User: How can a nanobody grip a patch of helix and loop where charged side chains, which are costly to pull away from water, sit among nonpolar ones? The patch belongs to the HTH-type transcriptional regulator YceK.

Target sequence: MNIKQQNKKQVLVPMLKALADETRLDIVRTLRDTPGELSCGDIGERMSIAKSTASYHFRTLREAGLISTRKDIRTKYVSLRRDVFDEYLPGFLDSL

Starting nanobody: QVQLQESGGGLVQAGGSLRLSCKASGITSSLQWTTWYRQAPGKERELVALITKRGHAGTVDSVKGRFTISRDNVQNTVYLEMNNLKPEDTAVYYCNAWDRRTRQDYWGQGTQVTVSS

The two are predicted to dock like this:
């Protein structure tokens, strides 16, 4: 087993664990279908969930490498790591 | 009970401009998450632009820099400003509003935009 194959196995389970939640799947769907950047607040309001609950879900997805965040003064923006999905979970985004 | 009415479509020469309007009426909270779609003959409906409750706006790459989405909360209306129009922008344009309370999408009837060369 080469190092690249072993590293892929080591990251796949955390990714699947992060995706094993209906709310986080809905967040991924929303990011997949939306042009531009959305704030964490935009997504929380779309999902009709409390701000603290939304923050937990974003952290879970970010720590699994499935989204990236950037902070602009008072606003945290999120975006989908499409490159990560294409490499480690090919076809997953299209099937959602 | 939400009703959406698109307006502002028509025939325009390439390079021209149009402003589409989506006006909401009814009992619900209206146009807080609004998306414009378009559908050309023989093609699937595609997303063009959106504006969120917080006013964050986005457009797809094919219209970036030419189309701008905005909202007037007093008039309960969302606008799509379309500049430098091209024949490939010819389509029926639809307004979609998401209502977080009912968790339902509401659609307008569409407005035709035709861009001649």
């Amino acid at each position: 087993m080469n190092i690249k194959q072993q590293n892929k196995k080591q990251v796949l389970v955390p990714m699947l664990k992060a995706l094993a939640d209906e709310t986080r799947l809905d967040i991924v769907r929303t990011l997949r279908d939306t042009p531009g950047e959305l704030s964490c607040g935009d997504i929380g309001e779309r999902m009709s969930i409390a701000k603290s609950t939304a923050s937990y879900h974003f952290r879970t997805l970010r720590e699994a490498g499935l989204i990236s965040t950037r902070k602009d003064i008072r606003t945290k923006y999120v975006s989908l790591r499409r490159d990560v999905f294409d490499e480690y979970l090919p076809g997953f985004l299209d099937s959602l | 009970q939400v009703q959406l009415q698109e307006s502002g479509g028509g025939l325009v020469q390439a390079g021209g401009s149009l402003r589409l309007s989506c006006k909401a009426s009814g009992i619900t909270s209206s146009l807080q998450w609004t998306t414009w779609y378009r559908q050309a003959p023989g093609k699937e409906r595609e997303l063009v632009a959106l504006i969120t409750k917080r006013g964050h706006a986005g457009t797809v790459d094919s219209v970036k820099g030419r189309f701008t989405i905005s909202r007037d909360n007093v008039q309960n209306t969302v606008y799509l400003e379309m500049n430098n129009l091209k024949p490939e922008d010819t389509a029926v344009y639809y307004c979609n509003a998401w209502d977080r309370r009912t968790r339902q999408d509401y659609w307008g009837q569409g407005t035709q935009v035709t861009v001649s060369s």

Advisor: It generally has to cover the nonpolar surface while giving buried polar groups new partners. All structures and outcomes here are computed predictions, so real binding may differ. Each design edits the template, meaning the best nanobody so far, and residues are numbered sequentially along each chain, without an antibody scheme.

User: The starting nanobody has no reliable placement on the target, so the contacts of its CDR1 residue Trp33 are unknown. Does p.Trp33Glu reduce predicted binding?

Advisor: Yes, it reduces it. The placement remains uncertain, so no contact explains the loss.

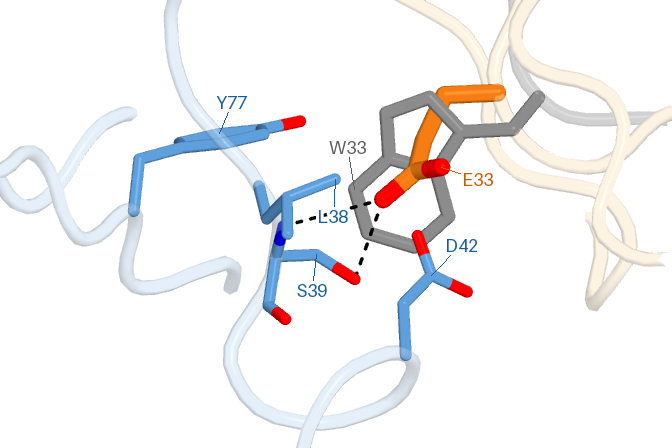
The p.Trp33Glu site, with the old binder laid onto the new pose, shows the old side chain in gray, the new in orange, and target Leu38, Ser39, Asp42 and Tyr77 in blue. These views use one predicted model apiece and draw its polar contacts as dashes; the discussion ignores those that don't recur across predictions.

User: Binder Arg54, in CDR2, also has no known partners. Is the p.Arg54Gln variant predicted to bind more tightly than the template?

Advisor: No, less tightly. Losing a positive charge may hurt against an acidic patch, but there is no dependable pose to support that.

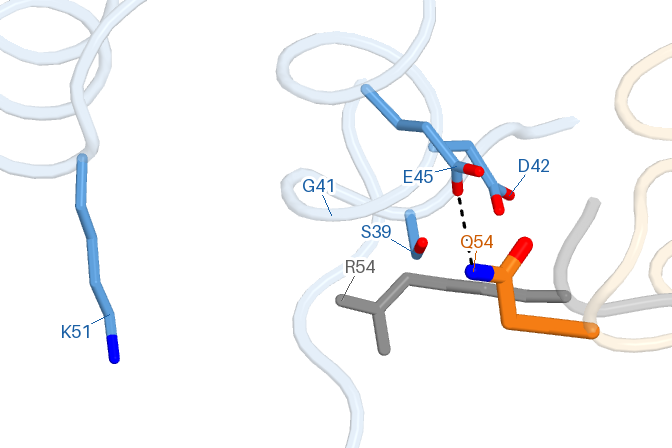
The p.Arg54Gln edit is shown with target Gly41, Asp42, Glu45 and Lys51.

User: The contacts of neighbouring Lys53 are equally uncertain. Is the p.Lys53Arg variant a stronger predicted binder?

Advisor: Yes, stronger, and it becomes the template. The nanobody now has a well-defined pose, with Arg53 forming a salt bridge to target Glu45. Both residues are positive, so arginine's reach and broad guanidinium group probably make the difference.

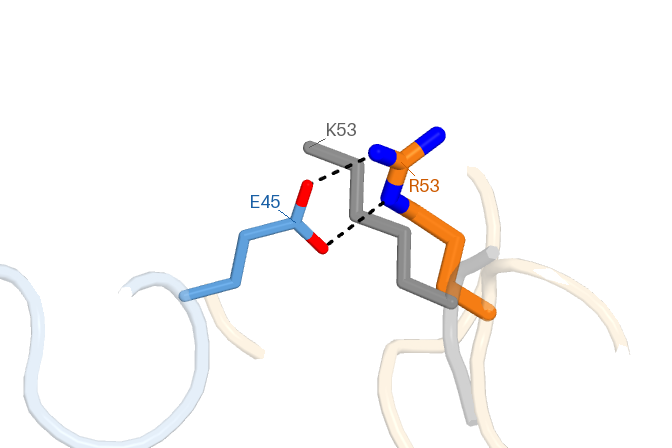
The p.Lys53Arg edit is shown with target Glu45.

User: Binder Arg54 now rests against target Gly41 and Asp42 and forms a salt bridge with Glu45. How does predicted affinity change with p.Arg54Tyr?

Advisor: It falls. Tyrosine still covers Gly41 and Asp42, but the salt bridge goes, and binder Trp33 loses contact with target Thr30. In this setting the ring apparently offers nothing to replace them.

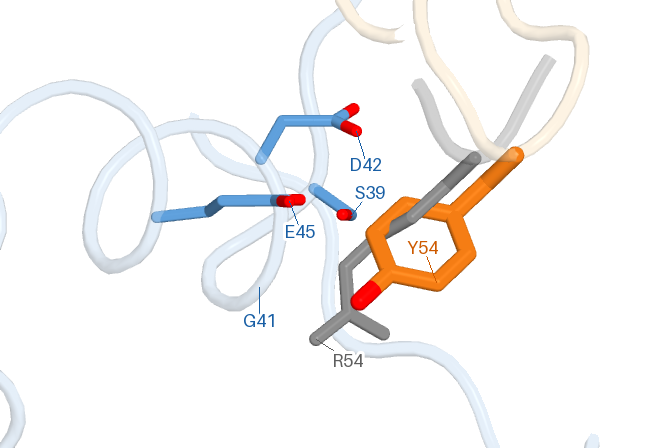
Target Ser39, Gly41, Asp42 and Glu45 are drawn with p.Arg54Tyr.

User: Binder Leu50, in CDR2, lies against target Thr34 and Pro35. Does p.Leu50Trp reduce predicted binding?

Advisor: Yes, sharply, and the nanobody can no longer be placed reliably. The indole is probably too bulky for the space leucine fills beside this loop.

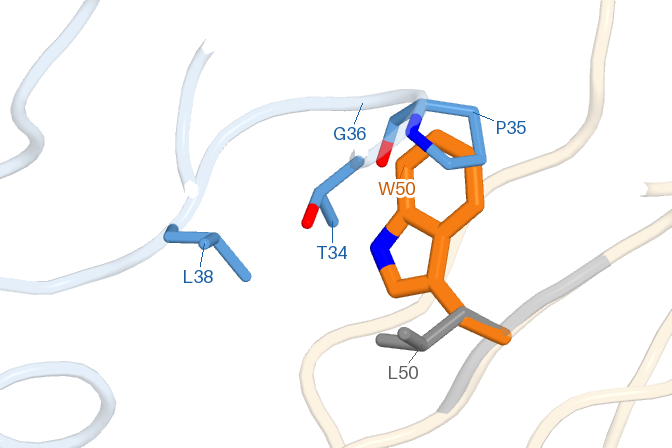
The p.Leu50Trp variant is laid onto the earlier pose, with target Thr34, Pro35, Gly36 and Leu38.

User: Binder Arg53 pairs with target Glu45. Is the p.Arg53His variant expected to bind more tightly than the template?

Advisor: No, far less tightly, and its pose is uncertain. Histidine is shorter and mostly neutral, so it probably cannot sustain the salt bridge.

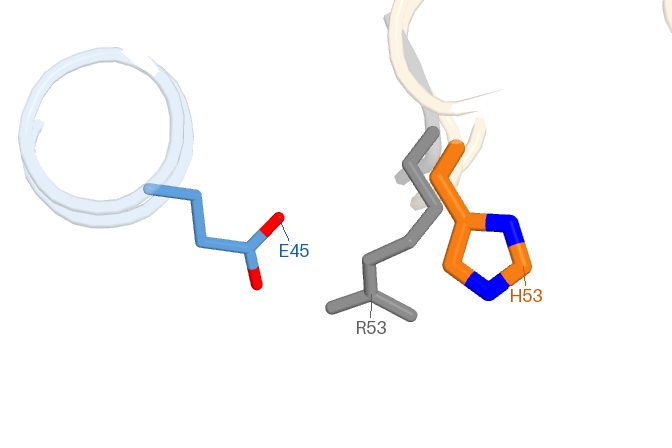
The p.Arg53His edit is shown with target Glu45.

User: Binder Thr59, in CDR2, only grazes target Pro35. Does p.Thr59Val make a stronger predicted binder?

Advisor: No, a roughly equivalent one, so the template keeps threonine. The similarly sized valine grazes Pro35 too, suggesting that the hydroxyl contributes little.

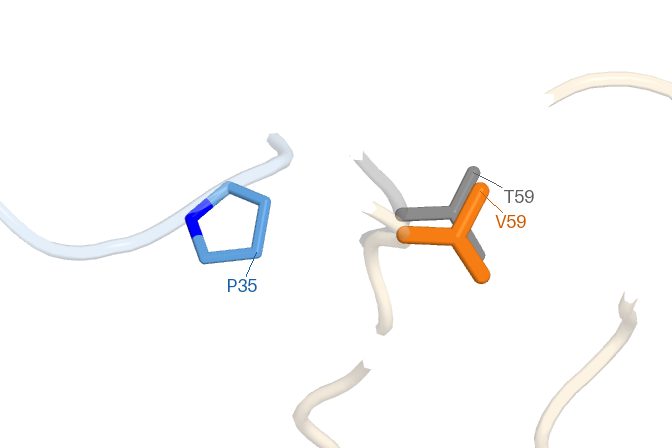
Target Pro35 is drawn with p.Thr59Val.

User: Binder Thr52, also in CDR2, sits against target Asp42 and hydrogen-bonds to it. Describe the change in predicted affinity from p.Thr52Asn.

Advisor: It falls steeply, leaving no trustworthy pose. Asparagine can also donate hydrogen bonds, but its longer side chain probably puts the donor in an unsuitable place.

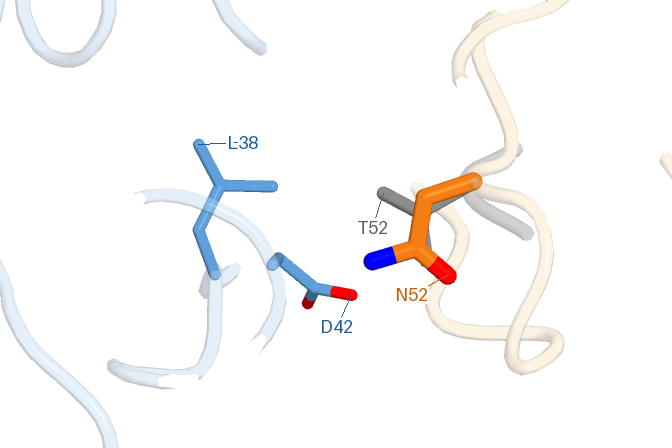
The p.Thr52Asn variant is laid onto the earlier pose, with target Leu38 and Asp42.

User: Binder Trp33 nestles against target Thr30, Leu38, Asp42 and Arg46. Binder Arg54 contacts target Gly41, Asp42 and Glu45, while CDR3's Asp105 brushes target Arg46. Does p.Trp33Leu + p.Arg54Asn + p.Asp105Gln reduce predicted binding?

Advisor: Yes, greatly, and the placement becomes uncertain. Losing both a broad aromatic surface and a salt bridge could explain it, but the individual effects cannot be separated.

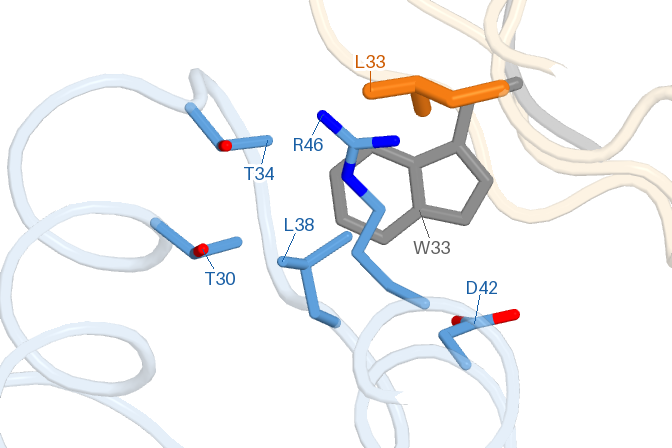
The p.Trp33Leu site is shown with the variant laid onto the earlier pose, alongside target Thr30, Leu38, Asp42 and Arg46.

User: In CDR1, Ser29 has no consistent target contact and Gln32 scarcely reaches target Glu45, the salt-bridge partner of binder Arg54. Is p.Ser29Gly + p.Gln32Ser + p.Arg54Tyr predicted to bind more tightly than the template?

Advisor: Yes, more tightly, and all three edits carry forward. Gly29 makes no lasting contact, Ser32 hydrogen-bonds to target Glu45, and Tyr54 covers target Gly41, Asp42 and Glu45. Binder Trp33 gains a hydrogen bond to the Asp42 backbone, and binder Arg53 settles against Glu45. Tyrosine alone is unfavorable, so one or both CDR1 edits seem to matter, perhaps because the small serine secures Glu45 while leaving room for the ring.

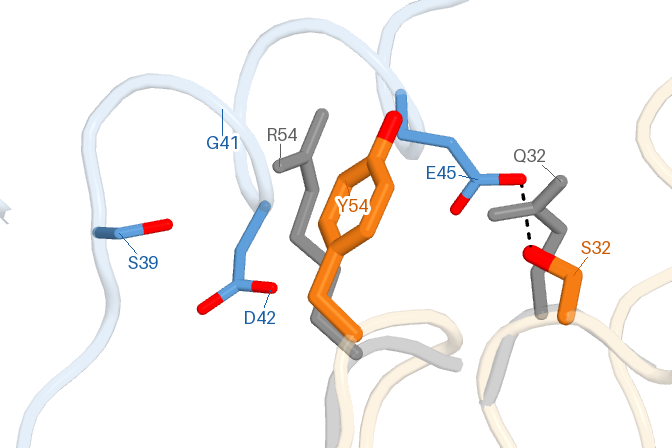
The p.Arg54Tyr and p.Gln32Ser edits are shown with target Ser39, Gly41, Asp42 and Glu45.

User: With Tyr54 covering that helix, CDR2's Gly58 skims target Pro35 and Gly36, and CDR3's Arg100 leans on target Glu45 and hydrogen-bonds to its backbone. Is p.Tyr54Arg + p.Gly58Asn + p.Arg100Ile a stronger predicted binder?

Advisor: No, a much weaker one, without a reliable pose. Two residues around Glu45 change together, which may undo that cluster, though no single edit can be blamed.

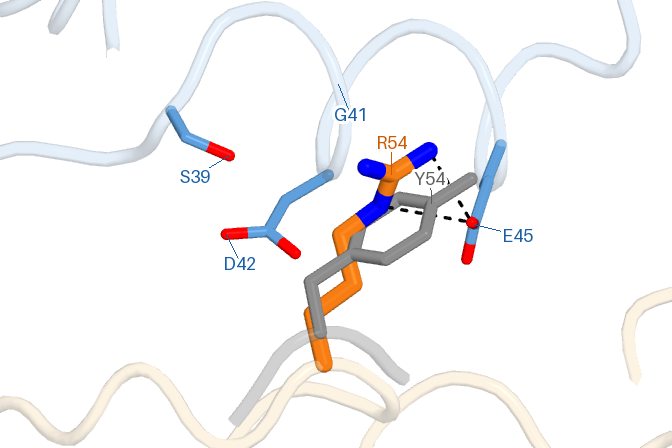
Target Ser39, Gly41, Asp42 and Glu45 are drawn with p.Tyr54Arg.

User: Binder Ser32 and Tyr54 both engage target Glu45, while binder Gly58 hardly meets the target loop. What happens to predicted affinity with p.Ser32Gln + p.Tyr54Arg + p.Gly58Asn?

Advisor: It falls a long way. Arg54 regains its Glu45 salt bridge, and Asn58 hydrogen-bonds to the backbone of target Pro35 and Glu37. However, Gln32 only brushes Glu45, binder Trp33 loses its bond to the target Asp42 backbone, and binder Arg53 no longer presses against Glu45. Those losses appear to outweigh the gains.

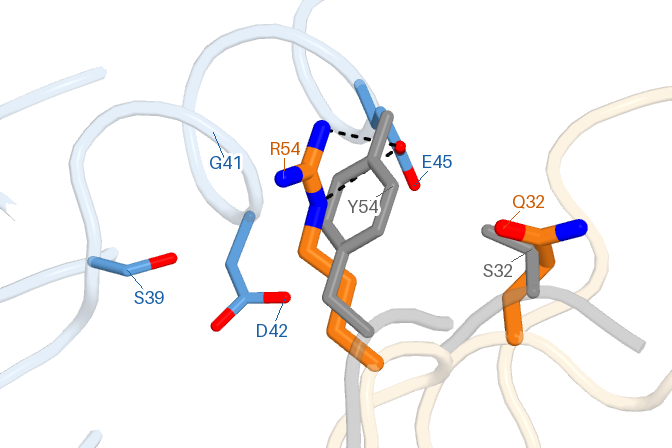
The p.Tyr54Arg and p.Ser32Gln edits are shown with target Ser39, Gly41, Asp42 and Glu45.

User: In the template, Trp33 has that backbone bond and touches target Thr30, Leu38, Asp42 and Arg46. Does p.Trp33Phe reduce predicted binding?

Advisor: Yes, severely, and no clear pose remains. Phenylalanine is smaller and lacks the indole NH, so an aromatic ring alone seems insufficient.

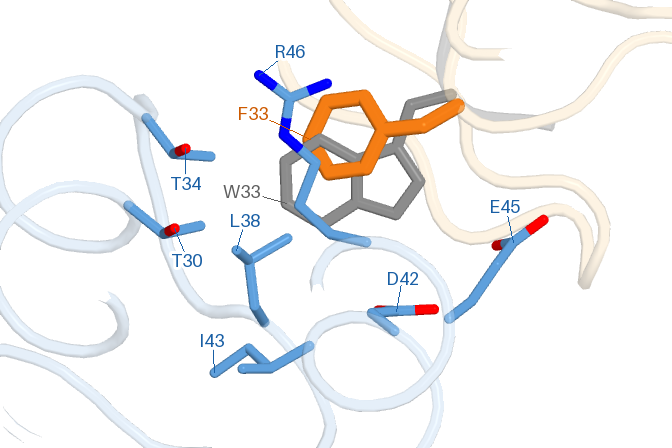
Target Thr30, Leu38, Asp42 and Arg46 are drawn with p.Trp33Phe.

User: Binder Gly58 still just skims target Pro35 and Gly36. Is a design with only p.Gly58Asn expected to bind more tightly than the template?

Advisor: Yes, more tightly, and it becomes the template. Asn58 hydrogen-bonds to the backbone of target Glu37, and binder Arg103 gains a salt bridge with target Asp26. The amide probably spans a gap that glycine cannot. This also points to the accompanying edits as the problem in both earlier designs containing Asn58.

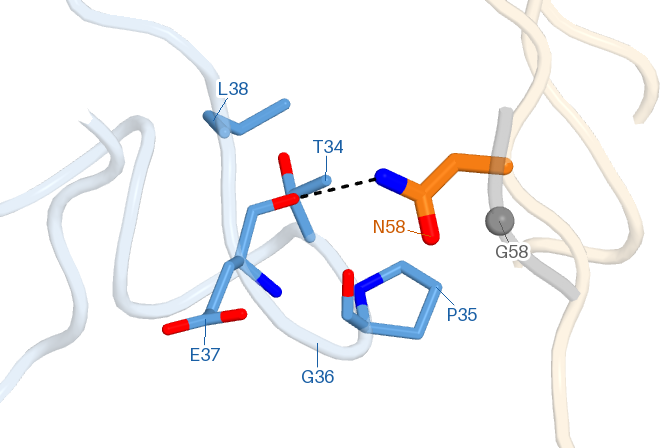
The p.Gly58Asn edit is shown with target Pro35, Gly36 and Glu37.

User: Binder Thr52 retains its packing and hydrogen bond with target Asp42. Is the p.Thr52Ser variant a stronger predicted binder?

Advisor: No, far weaker, with an uncertain placement. Serine keeps the hydroxyl, so threonine's methyl group probably fills space or holds that hydroxyl in position.

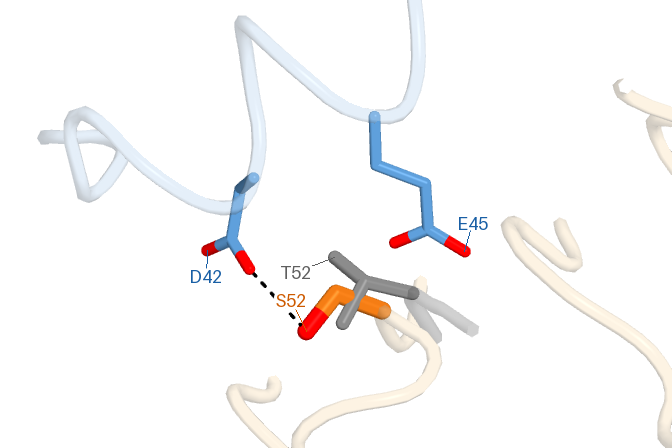
Target Asp42 and Glu45 are drawn with p.Thr52Ser.

User: Binder Arg100 now lies along target Glu45, Arg46 and Ser48, with a salt bridge to Glu45. Describe the change in predicted affinity from p.Arg100Asn.

Advisor: It rises, and the edit joins the template. Asn100 hydrogen-bonds to both the side chain and backbone of Glu45 while still touching Arg46 and Ser48. A compact amide may fit better here, and it avoids placing a positive charge beside the target's arginine.

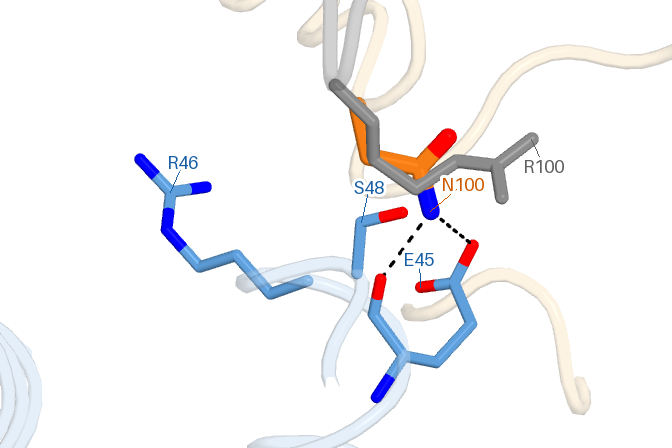
The p.Arg100Asn edit is shown with target Glu45, Arg46 and Ser48.

User: Binder Thr52 and Arg53 hold target Asp42 and Glu45, respectively, and CDR3's Trp98 rests on target Arg46 and hydrogen-bonds to its backbone. Does p.Thr52Asn + p.Arg53Lys + p.Trp98Ser reduce predicted binding?

Advisor: Yes, by a wide margin. The nanobody adopts a different pose, in which none of the new residues keeps a steady target contact. Removing several anchors together is the likely cause, though their shares are unknown.

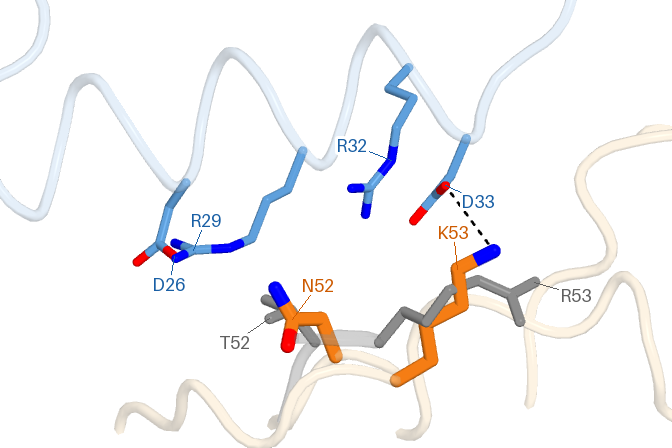
The p.Arg53Lys and p.Thr52Asn sites are shown with the old binder laid onto the new pose, alongside target Asp26, Arg29, Arg32 and Asp33.

User: Binder Tyr54 covers target Gly41, Asp42 and Glu45, CDR2's His56 touches and hydrogen-bonds to Asp42, and binder Trp98 holds target Arg46. Is p.Tyr54Arg + p.His56Asn + p.Trp98Phe predicted to bind more tightly than the template?

Advisor: No, less tightly. Arg54 touches Gly41 and Asp42 but misses Glu45, Asn56 keeps the hydrogen bond without the packing, and Phe98 keeps the packing without the backbone bond. Binder Arg103 also loses a hydrogen bond to the backbone of target Met47. These losses may add up, but none is isolated.

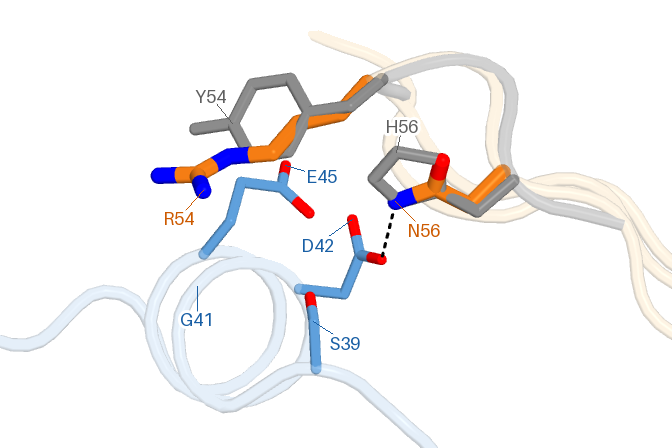
The p.Tyr54Arg and p.His56Asn edits are shown with target Ser39, Gly41, Asp42 and Glu45.

User: Which design is best overall?

Advisor: It is the one carrying p.Ser29Gly + p.Gln32Ser + p.Lys53Arg + p.Arg54Tyr + p.Gly58Asn + p.Arg100Asn. It is predicted to bind far better than the start, with a confidently modelled interface.

Final sequence: QVQLQESGGGLVQAGGSLRLSCKASGITGSLSWTTWYRQAPGKERELVALITRYGHANTVDSVKGRFTISRDNVQNTVYLEMNNLKPEDTAVYYCNAWDNRTRQDYWGQGTQVTVSS

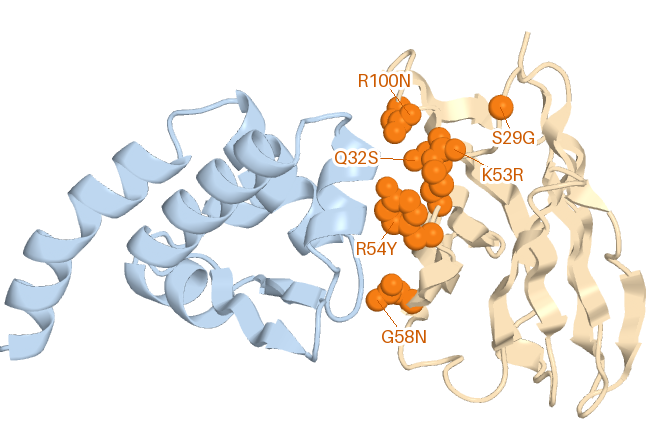
The final complex shows the target in pale blue and the binder in pale orange, with side chains that differ from the start as orange spheres.

User: What does this target want from a binder?

Advisor: The predictions favor closely fitted hydrogen-bond donors around target Asp42 and Glu45. For Asp42, that means the binder's large Trp33 indole and branched Thr52, supported by His56. For Glu45, it means a long, positive Arg53 and a compact, neutral Asn100, along with small, polar Ser32 and aromatic Tyr54, a pair whose benefit is seen together with Gly29.

On either side, binder Trp98 lies against target Arg46 and bonds to its backbone, while the binder's Asn58 amide bonds to the backbone of target Pro35 and Glu37. Binder Leu50 and framework residues Leu47 and Val60 give target Thr34 and Pro35 a nonpolar cover.

The predictions disfavor tryptophan's bulk at binder position 50, a smaller side chain at 33, lysine or histidine at 53, and even serine or asparagine at 52. Although the site is acidic, they favor positive charge only where it fits, and a well-placed neutral amide can do better than a salt bridge.